The target is Cytoplasmic protein: MAYATKQQLLDEINKTAKLFIDEFIVLSESQKDSLVEGVDRTPAQMIAYQLGWLNLVKSWDDDELAGKTPELPASGYKWNQLGNLYQQFYKTYQYLSLQALIQAFNQQITIWNDWIQSLNEDTLFIKDSRNWTKPYPESWTVARFIHINSVAPFKSFRAKIRKWKKLNASV

Starting antibody Fv (numbered sequentially along each chain, with H: for heavy, L: for light and no prefix for target residues): VH: QVQLVQSGAEVKKPGASVKVSCKASGYTFTSYTIHWVRQAPGQGLEWMGWIKPSDGNTNYAQKVQGRVTMTADTSTSTAYMDLRSLRSDDTAVYYCARLEDFGYYAVWGQGTTVTVSS VL: DIVMTQTPLSLSVTPGQPASISCKSSQSLLESKFDDNFYWYLQKPGQPPQLLIYEISNRLSGVPDRFSGSGSGTDFTLKISRVEAEDVGIYYCMQLGLDTATFGQGTKVEIK

Here is the predicted structure of the unmutated complex.
């Protein structure tokens, strides 16, 4: 279901972000880089993935408002090279402790929410309100890009970390 | 109320063309992509492509690439699917559907039966 | 193009018993930004498809809680905890990519 208001979108972001990141509080530092069979990435990589996309999507809007044309998904990467982009995300955050990753995520959610608050309803919900959404042949809104880079992956990655915990406990 | 109303059934010979219409009402036509999905008798759903009415951009499934043209007339809020060089295996019910903001189809046309007789 | 393969293609279920439908993609959706763009539809006889599950596991408003979706990567599942007479029809998984959509071939569910 589409969002009716900016506040509805922000409420869903904050709810799903909290549910996601709280799953990591009980993990030890030694567990953050452990890969278990049946899950495609480590707990640390799950958080790094979110940080990478949250920073990238906001940077597209920052660049456009500064009079630049952002290169999507990122400079030097095409949409069929996302595996390589994700490796860059993991490398970017590889030296952070688990607690530092959790703190960085919560700080980035504050930045994300402040950015969304700065956008008016027409910018969020009217298609083609930003040039960086226009290369997509689908009729996507800024709000849809926000959703697929926050609410949606926060839910699916919450399921992923819960699966990781279940499988890790059986070892 | 959001509606998509399609043109009536068609019977065609192999090698002919068919143009199916999909008239939209109850929403801003240029705000949503229209997708075309067909279903051969006793078969599953097959995605054919979409049209973005605001700028006329399209994308087509590989199976029909080169034989299909999708267009939109914003003055009449009507999308069209033109399939050329018809074959017997193009016999199907053709649906138009509006892509919702969460990436699913909630509103469908009633379907248009196209029969290609050999 | 991604190919979505459903199993089984036909399922005959005693009323009140569970049913499970598998959908496998030809490419891992984990390498795509669109790994959450996965859906389940029910097509009842003589009707267009209707959405049941969006974004892998979210029930559309009004869909009974006996329906649940799960999965990731290449492997996705729809479960019906207790099949009822109104659940008869053909179930389709669907994946929405950046600019394409792909349906599974369908699973016919019948009451025996």
């Amino acid at each position: 279901m589409a969002y009716a208001t900016k506040q509805q979108l922000l409420d869903e972001i904050n709810k799903t972000a909290k549910l996601f990141i709280d799953e990591f509080i009980v993990l030890s530092e030694s567990q953050k880089d452990s890969l278990v069979e049946g899950v495609d990435r480590t707990p640390a990589q799950m958080i790094a993935y979110q940080l990478g996309w949250l920073n990238l999507v906001k940077s597209w809007d920052d660049d456009e408002l500064a009079g630049k044309t952002p290169e999507l998904p990122a400079s030097g990467y095409k949409w069929n090279q996302l595996g390589n982009l994700y490796q860059q995300f993991y490398k970017t955050y590889q030296y952070l402790s688990l607690q530092a990753l959790i703190q960085a995520f919560n700080q980035q959610i504050t930045i994300w929410n402040d950015w969304i608050q700065s956008l008016n309803e027409d910018t969020l919900f009217i298609k083609d309100s930003r040039n960086w959404t226009k290369p997509y042949p689908e009729s996507w809104t800024v709000a849809r890009f926000i959703h697929i880079n926050s609410v949606a992956p926060f839910k699916s990655f919450r399921a992923k970390i819960r699966k990781w915990k279940k499988l890790n406990a059986s070892v | 109320q959001v509606q998509l109303v399609q043109s009536g059934a068609e019977v065609k010979k192999p090698g002919a063309s068919v143009k199916v219409s999909c008239k939209a009402s109850g929403y801003t036509f240029t705000s949503y992509t229209i997708h075309w999905v067909r279903q051969a008798p006793g078969q599953g759903l097959e995605w054919m492509g979409w049209i973005k009415p605001s700028d006329g951009n399209t994308n087509y499934a590989q199976k029909v690439q080169g034989r299909v043209t999708m267009t939109a007339d914003t003055s009449t809020s009507t999308a069209y699917m033109d399939l050329r060089s018809l074959r017997s295996d193009d016999t199907a019910v053709y649906y138009c559907a509006r892509l919702e903001d969460f990436g699913y189809y909630a509103v469908w046309g009633q379907g248009t039966t196209v029969t290609v007789s050999s | 193009d991604i190919v979505m393969t459903q199993t089984p293609l036909s399922l005959s279920v005693t009323p009140g018993q569970p049913a499970s439908i598998s959908c496998k993609s030809s490419q891992s959706l984990l390498e795509s930004k669109f790994d959450d763009n996965f859906y389940w539809y029910l097509q009842k006889p003589g009707q267009p498809p209707q959405l049941l599950i969006y974004e892998i596991s979210n029930r559309l408003s009004g869909v009974p809680d006996r329906f649940s979706g799960s999965g990731s990567g290449t492997d996705f599942t729809l479960k019906i905890s207790r099949v009822e007479a109104e659940d008869v029809g053909i179930y389709y998984c669907m994946q929405l990519g950046l600019d394409t959509a792909t349906f599974g071939q369908g699973t016919k569910v019948e009451i025996k």

All structures and outcomes here are computed predictions, untested by experiment.

## Design 1

Q: Should I prioritize H:S31Q + H:F102Y + L:L98R when choosing binders to make?

A: No particular reason; predicted binding is about unchanged. H:Q31 keeps the backbone hydrogen bond to K127. H:Y102 adds packing against M1 and R144, and L:R98 stays against W79 and Y136 while bonding to the P135 backbone. These additions bring no net gain, so the start remains the running best.

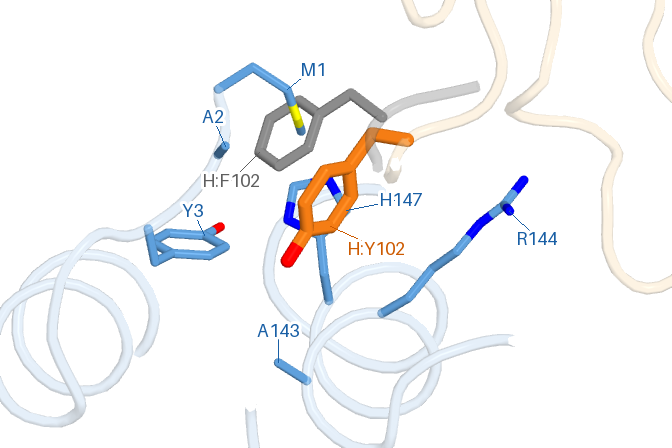
H:F102Y is shown with A2, Y3 and H147, the old side chain gray, the new one orange and target residues blue. Here and below, any dashes link polar atoms that lie close in one sampled model; the text goes by what most predictions agree on, which may be fewer bonds.

## Design 2

Q: Would H:F102M make the binder better?

A: Probably not; it looks unchanged in the prediction. Methionine keeps H147 and trades A2 and Y3 for M1, suggesting that the aromatic ring is dispensable.

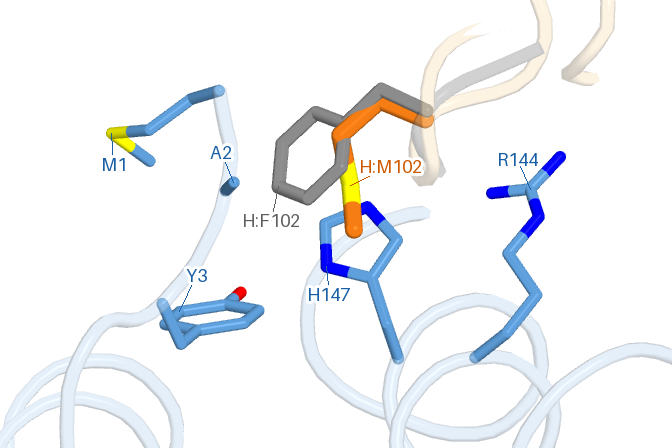
H:F102M is shown with M1, A2, Y3 and H147.

## Design 3

Q: Does L:L98R alone make a better binder?

A: No, it is predicted to be no different. Leucine rests against W79 and Y136, whereas arginine only grazes them. New hydrogen bonds from H:K52 to S139 and H:Y104 to the M1 backbone may compensate.

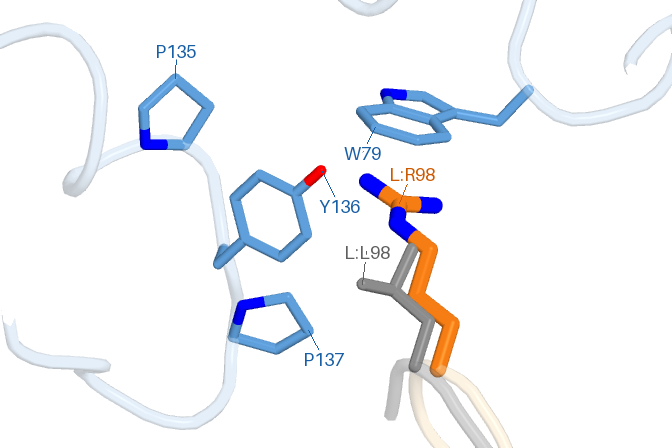
L:L98R is shown with W79 and Y136.

## Design 4

Q: Could you help me understand how L:Y54I affects target recognition?

A: Predicted recognition suffers. This framework tyrosine only brushes M1, and isoleucine makes no lasting contact. The cost may be indirect, as L:E55 loses H147 and H:K52 loses its salt bridge to D128.

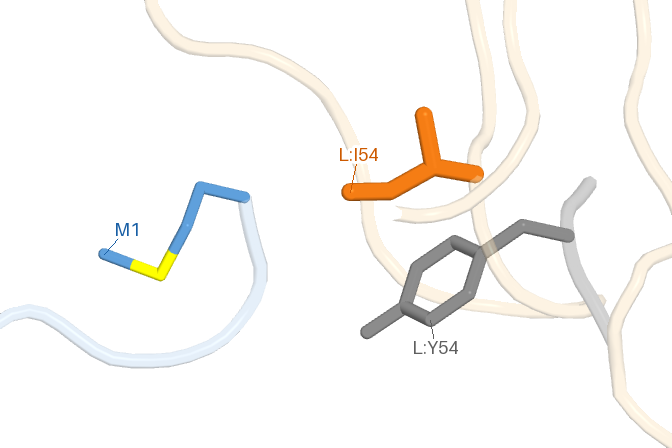
L:Y54I is shown with M1.

## Design 5

Q: For binding, is L:L29E an upgrade or a downgrade?

A: A predicted upgrade, and the new running best. Leucine has no stable contact, while glutamate forms a salt bridge with K160 and bonds to R41 through its backbone. Nearby, L:E31 meets G83 and L:S32 bonds to Y86. These gains apparently outweigh placing a negative charge against D40.

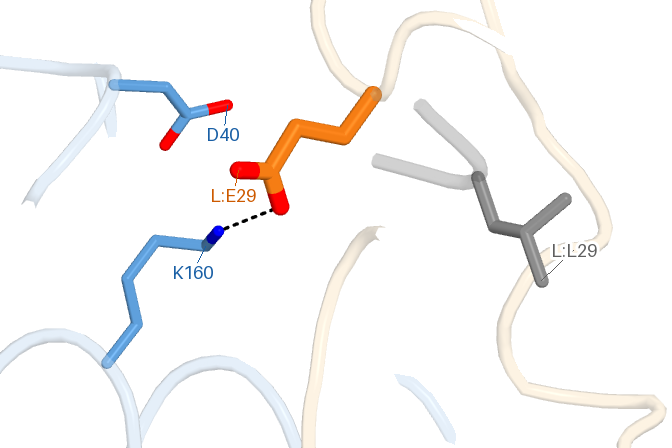
L:L29E is shown with D40 and K160, the old binder overlaid on the new pose.

## Design 6

Q: Does H:L99G improve binding?

A: No, it makes predicted binding far worse. Removing the side chain gives up packing against E138, and H:F102 loses A2 and Y3. Glycine may leave a gap and loosen CDR-H3.

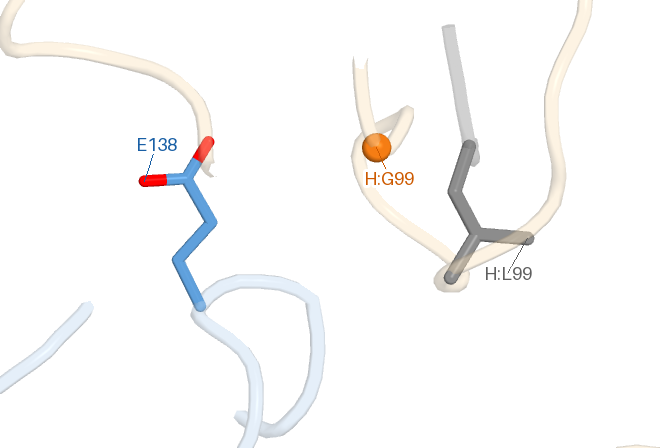
H:L99G is shown with E138.

## Design 7

Q: Should I prioritize L:F34W?

A: Yes; predicted binding rises, and this becomes the running best. The larger ring in CDR-L1 keeps W79 and W140 and also reaches I148, while L:K33 gains packing against L82. Tryptophan plausibly fills this hydrophobic patch more fully.

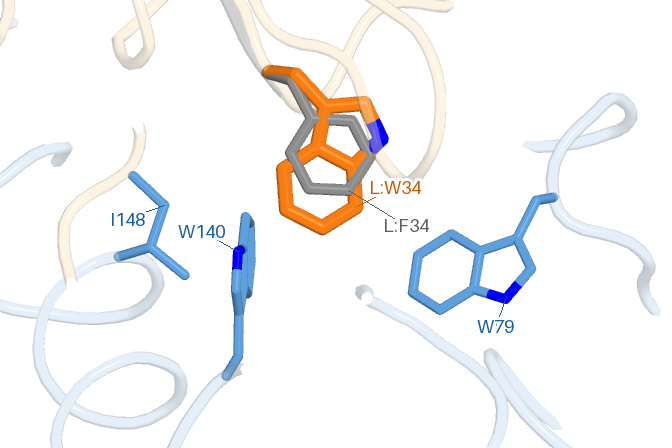
L:F34W is shown with W79, W140 and I148.

## Design 8

Q: Would H:L99E make the binder better?

A: Probably not; modelled binding looks unchanged, so the running best stands. Glutamate exchanges packing against E138 for hydrogen bonds to the side chain and backbone of S139. Losses elsewhere may cancel the benefit: H:F102 leaves Y3 and H147, and L:D36 leaves S156.

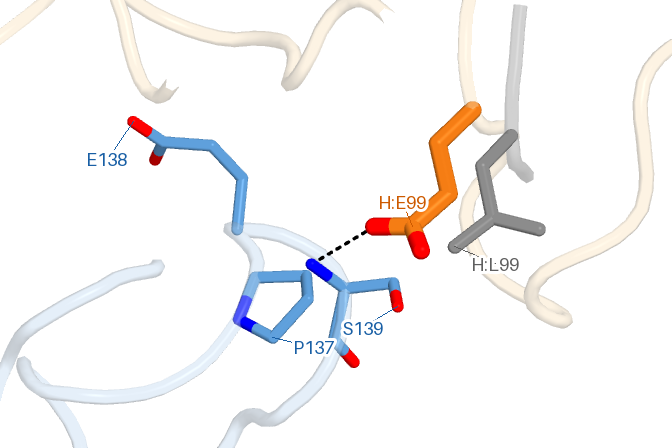
H:L99E is shown with E138 and S139.

## Design 9

Q: Does H:F102L make this a better binder?

A: No, the prediction is about the same. Leucine keeps M1 but gives up A2, Y3 and H147, again suggesting that the ring's packing contributes little.

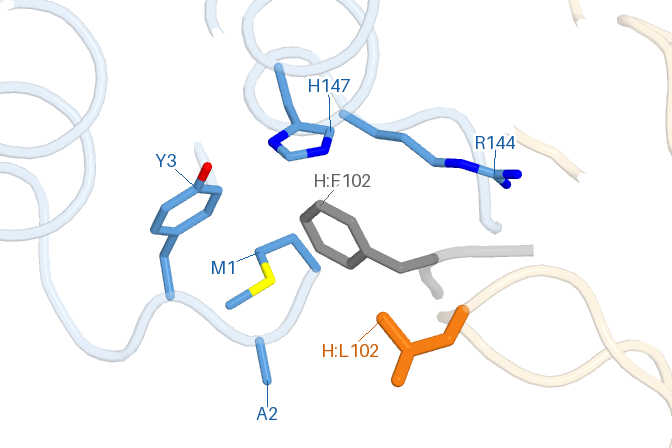
H:F102L is shown with M1, A2, Y3 and H147.

## Design 10

Q: I wonder, what does L:G97L do to recognition?

A: Recognition is predicted to suffer. Glycine in CDR-L3 lightly touches W140, and leucine finds no steady partner. The contacts do not explain the decline.

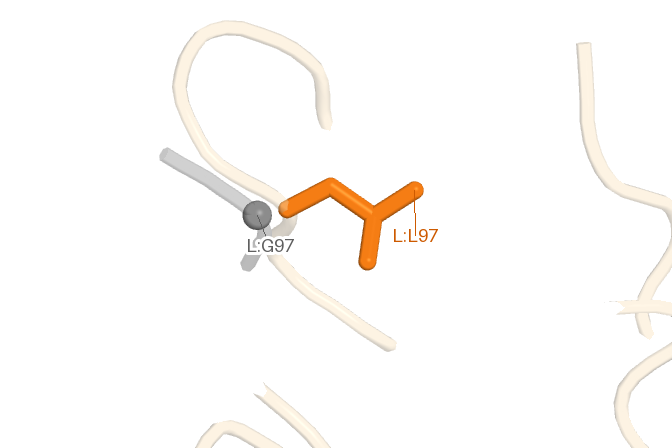
L:G97L is shown with no target residue close enough to draw.

## Design 11

Q: Is H:L99E + H:F102L + L:N37L an upgrade or a downgrade?

A: An upgrade in predicted binding, and all three mutations enter the running best. H:E99 bonds to S139, and the H:L102 backbone bonds to R144. L:L37 gives up asparagine's hydrogen bond to R144, keeps I148 and adds W140, nonpolar neighbors that suit leucine. Each heavy-chain mutation is neutral alone, but L:N37L is not tried alone, so the gain could come from it or from the combination.

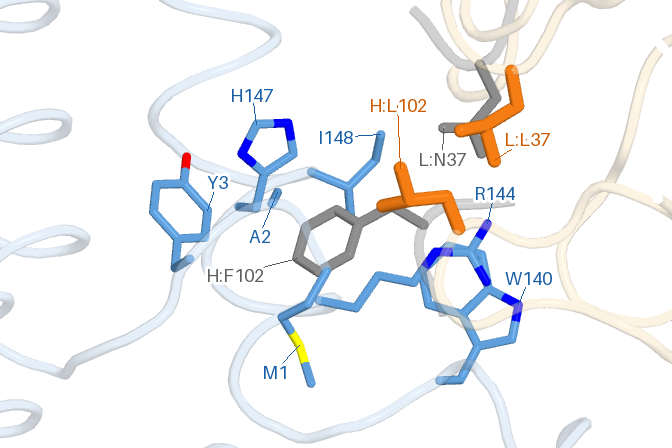
H:F102L + L:N37L is shown with W140, R144, H147 and I148.

## Design 12

Q: Does H:D101G improve binding?

A: No, computed binding is worse. The salt bridge from CDR-H3 to K127 disappears, as do the bonds from H:S31 to K127 and H:L102 to R144. Aspartate probably helps hold the loop in place.

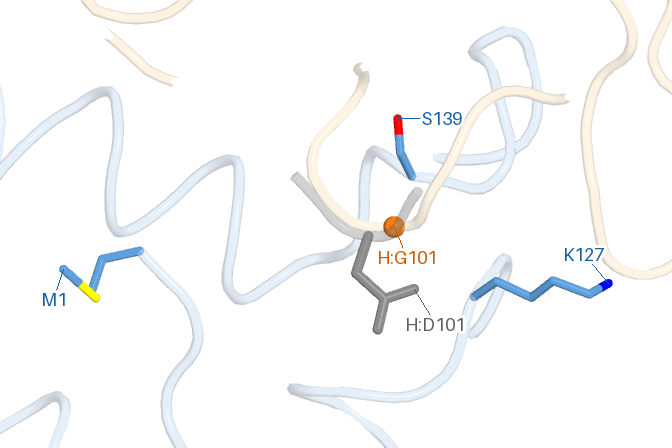
H:D101G is shown with K127 and S139.

## Design 13

Q: Should I prioritize making L:D35K + L:F38L + L:D99S?

A: No, deprioritize it; expected binding falls. None of these positions touches the target more than lightly, before or after. Yet the pose shifts, H:T33 loses contacts with P137 and the E138 backbone, and H:E99 approaches the like-charged E138. No single mutation can be blamed.

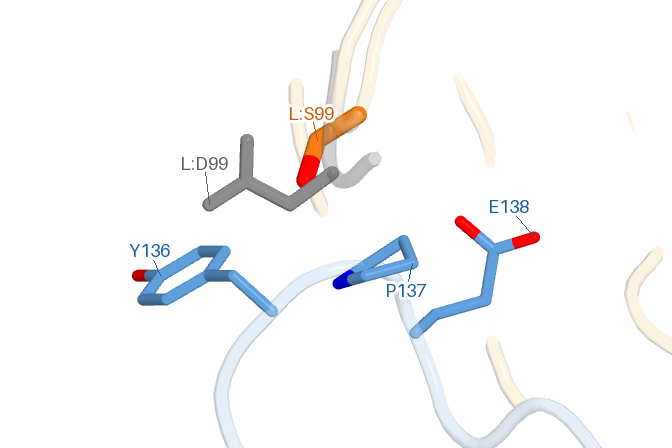
L:D99S is shown with Y136, P137 and E138.

## Design 14

Q: Would H:D101N make the binder better?

A: Probably not; predicted binding looks unchanged, and aspartate stays. Asparagine replaces the salt bridge to K127 with a hydrogen bond. Alongside the glycine result, this suggests that a polar link to K127 matters more than the charge.

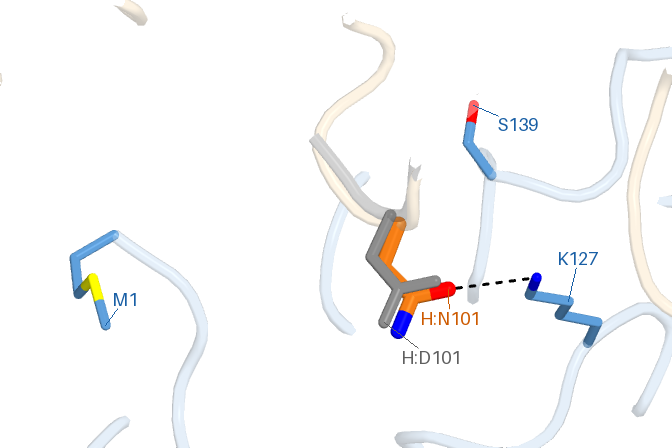
H:D101N is shown with K127 and S139.

## Design 15

Q: Does H:S54T + H:L102P + L:L30F make a better binder?

A: No, a far worse one by prediction. H:T54 loses serine's bond to E138, H:P102 loses the backbone bond to R144, and L:F30 only skims D40, where leucine packs. The H:D101 salt bridge to K127 also breaks. Proline's constrained backbone may distort CDR-H3, but its share cannot be separated.

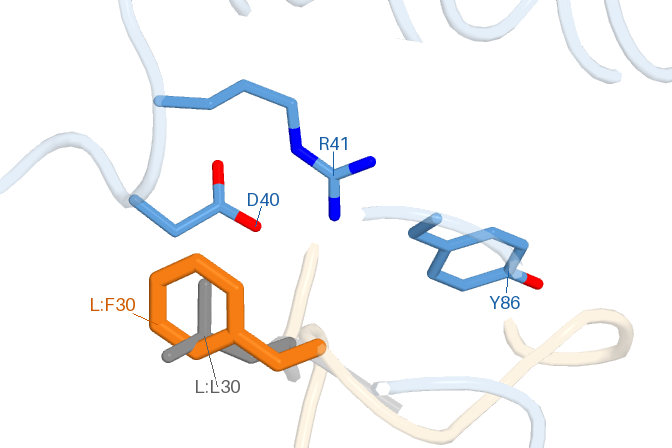
L:L30F is shown with D40, R41 and Y86.

## Design 16

Q: Can you explain the effect of L:K33L on recognition?

A: Modelled recognition suffers. Lysine lies against W53, W79 and L82 and hydrogen-bonds to N149, whereas leucine makes only a backbone bond to Y86. The site seems to suit a long, flexible chain with a polar tip.

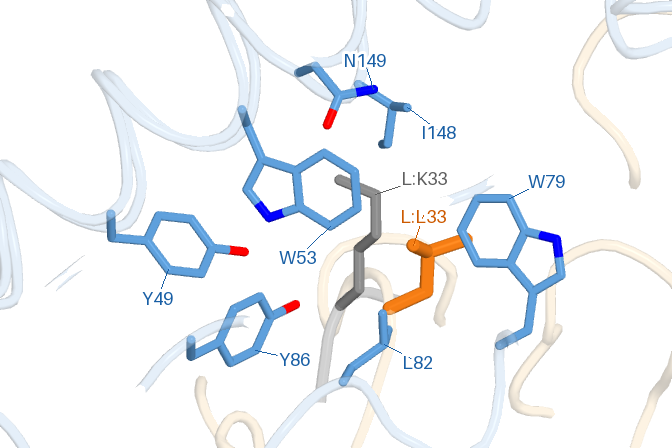
L:K33L is shown with W53, W79, L82, Y86 and N149.

## Design 17

Q: Is H:T33V + H:K52R + L:L98I an upgrade or a downgrade?

A: A large predicted downgrade. Valine lacks threonine's hydroxyl and loses the bond to the E138 backbone. Arginine loses lysine's salt bridge to D128 and its bonds to the K134 and Y136 backbones. Isoleucine keeps W79 and Y136 but loses W140 and F145. These conservative swaps seem to disrupt a close fit, though their individual costs are unknown.

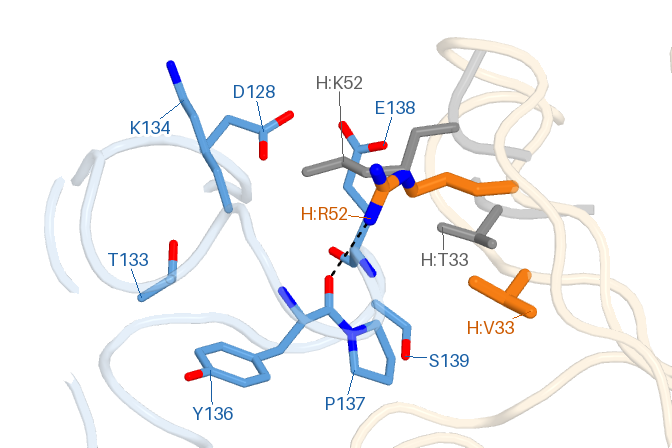
H:T33V + H:K52R is shown with D128, K134, P137 and E138.

## What the predictions favor

The overall best is design 11, which carries H:L99E + H:F102L + L:L29E + L:F34W + L:N37L. It is predicted to bind far better than the start, with a confidently modelled interface.

Its sequence is: VH: QVQLVQSGAEVKKPGASVKVSCKASGYTFTSYTIHWVRQAPGQGLEWMGWIKPSDGNTNYAQKVQGRVTMTADTSTSTAYMDLRSLRSDDTAVYYCAREEDLGYYAVWGQGTTVTVSS VL: DIVMTQTPLSLSVTPGQPASISCKSSQSELESKWDDLFYWYLQKPGQPPQLLIYEISNRLSGVPDRFSGSGSGTDFTLKISRVEAEDVGIYYCMQLGLDTATFGQGTKVEIK

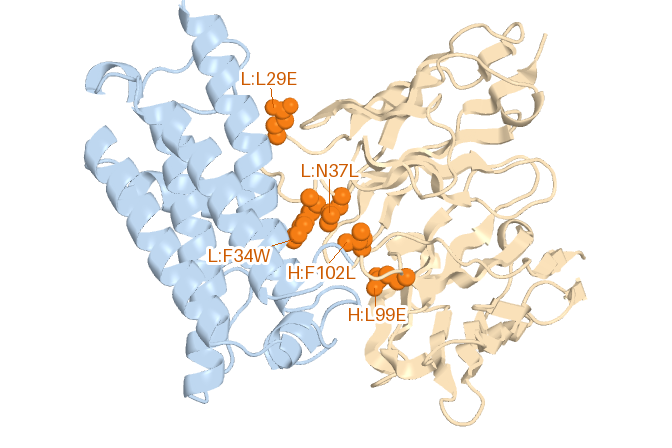
The final complex is shown with the target pale blue, the binder pale orange and side chains that differ from the start as orange spheres.

In the light chain, the predictions favor hydrophobic cover for W79, W140 and I148, supplied by a large aromatic at L:34 and leucines at L:37 and L:98. They also favor glutamate at L:29, near R41 and K160, and lysine at L:33, which packs against aromatic residues while reaching N149.

In the heavy chain, they favor polar partners for the target's loop residues: H:K52 for D128, the hydroxyl-bearing H:T33 and H:S54 for E138, and aspartate or asparagine at H:101 for K127. H:W50 adds packing against Y136 and P137. H:99 accepts leucine against E138 or glutamate against S139, and H:102 tolerates phenylalanine, methionine or leucine.

They disfavor glycine at H:99 or H:101, leucine at L:33 or L:97, and isoleucine at L:54, so even positions with little target contact deserve care. Proline at H:102 and the conservative swaps at H:33, H:52, H:54 and L:98 are suspect too, although they are tried only in combinations.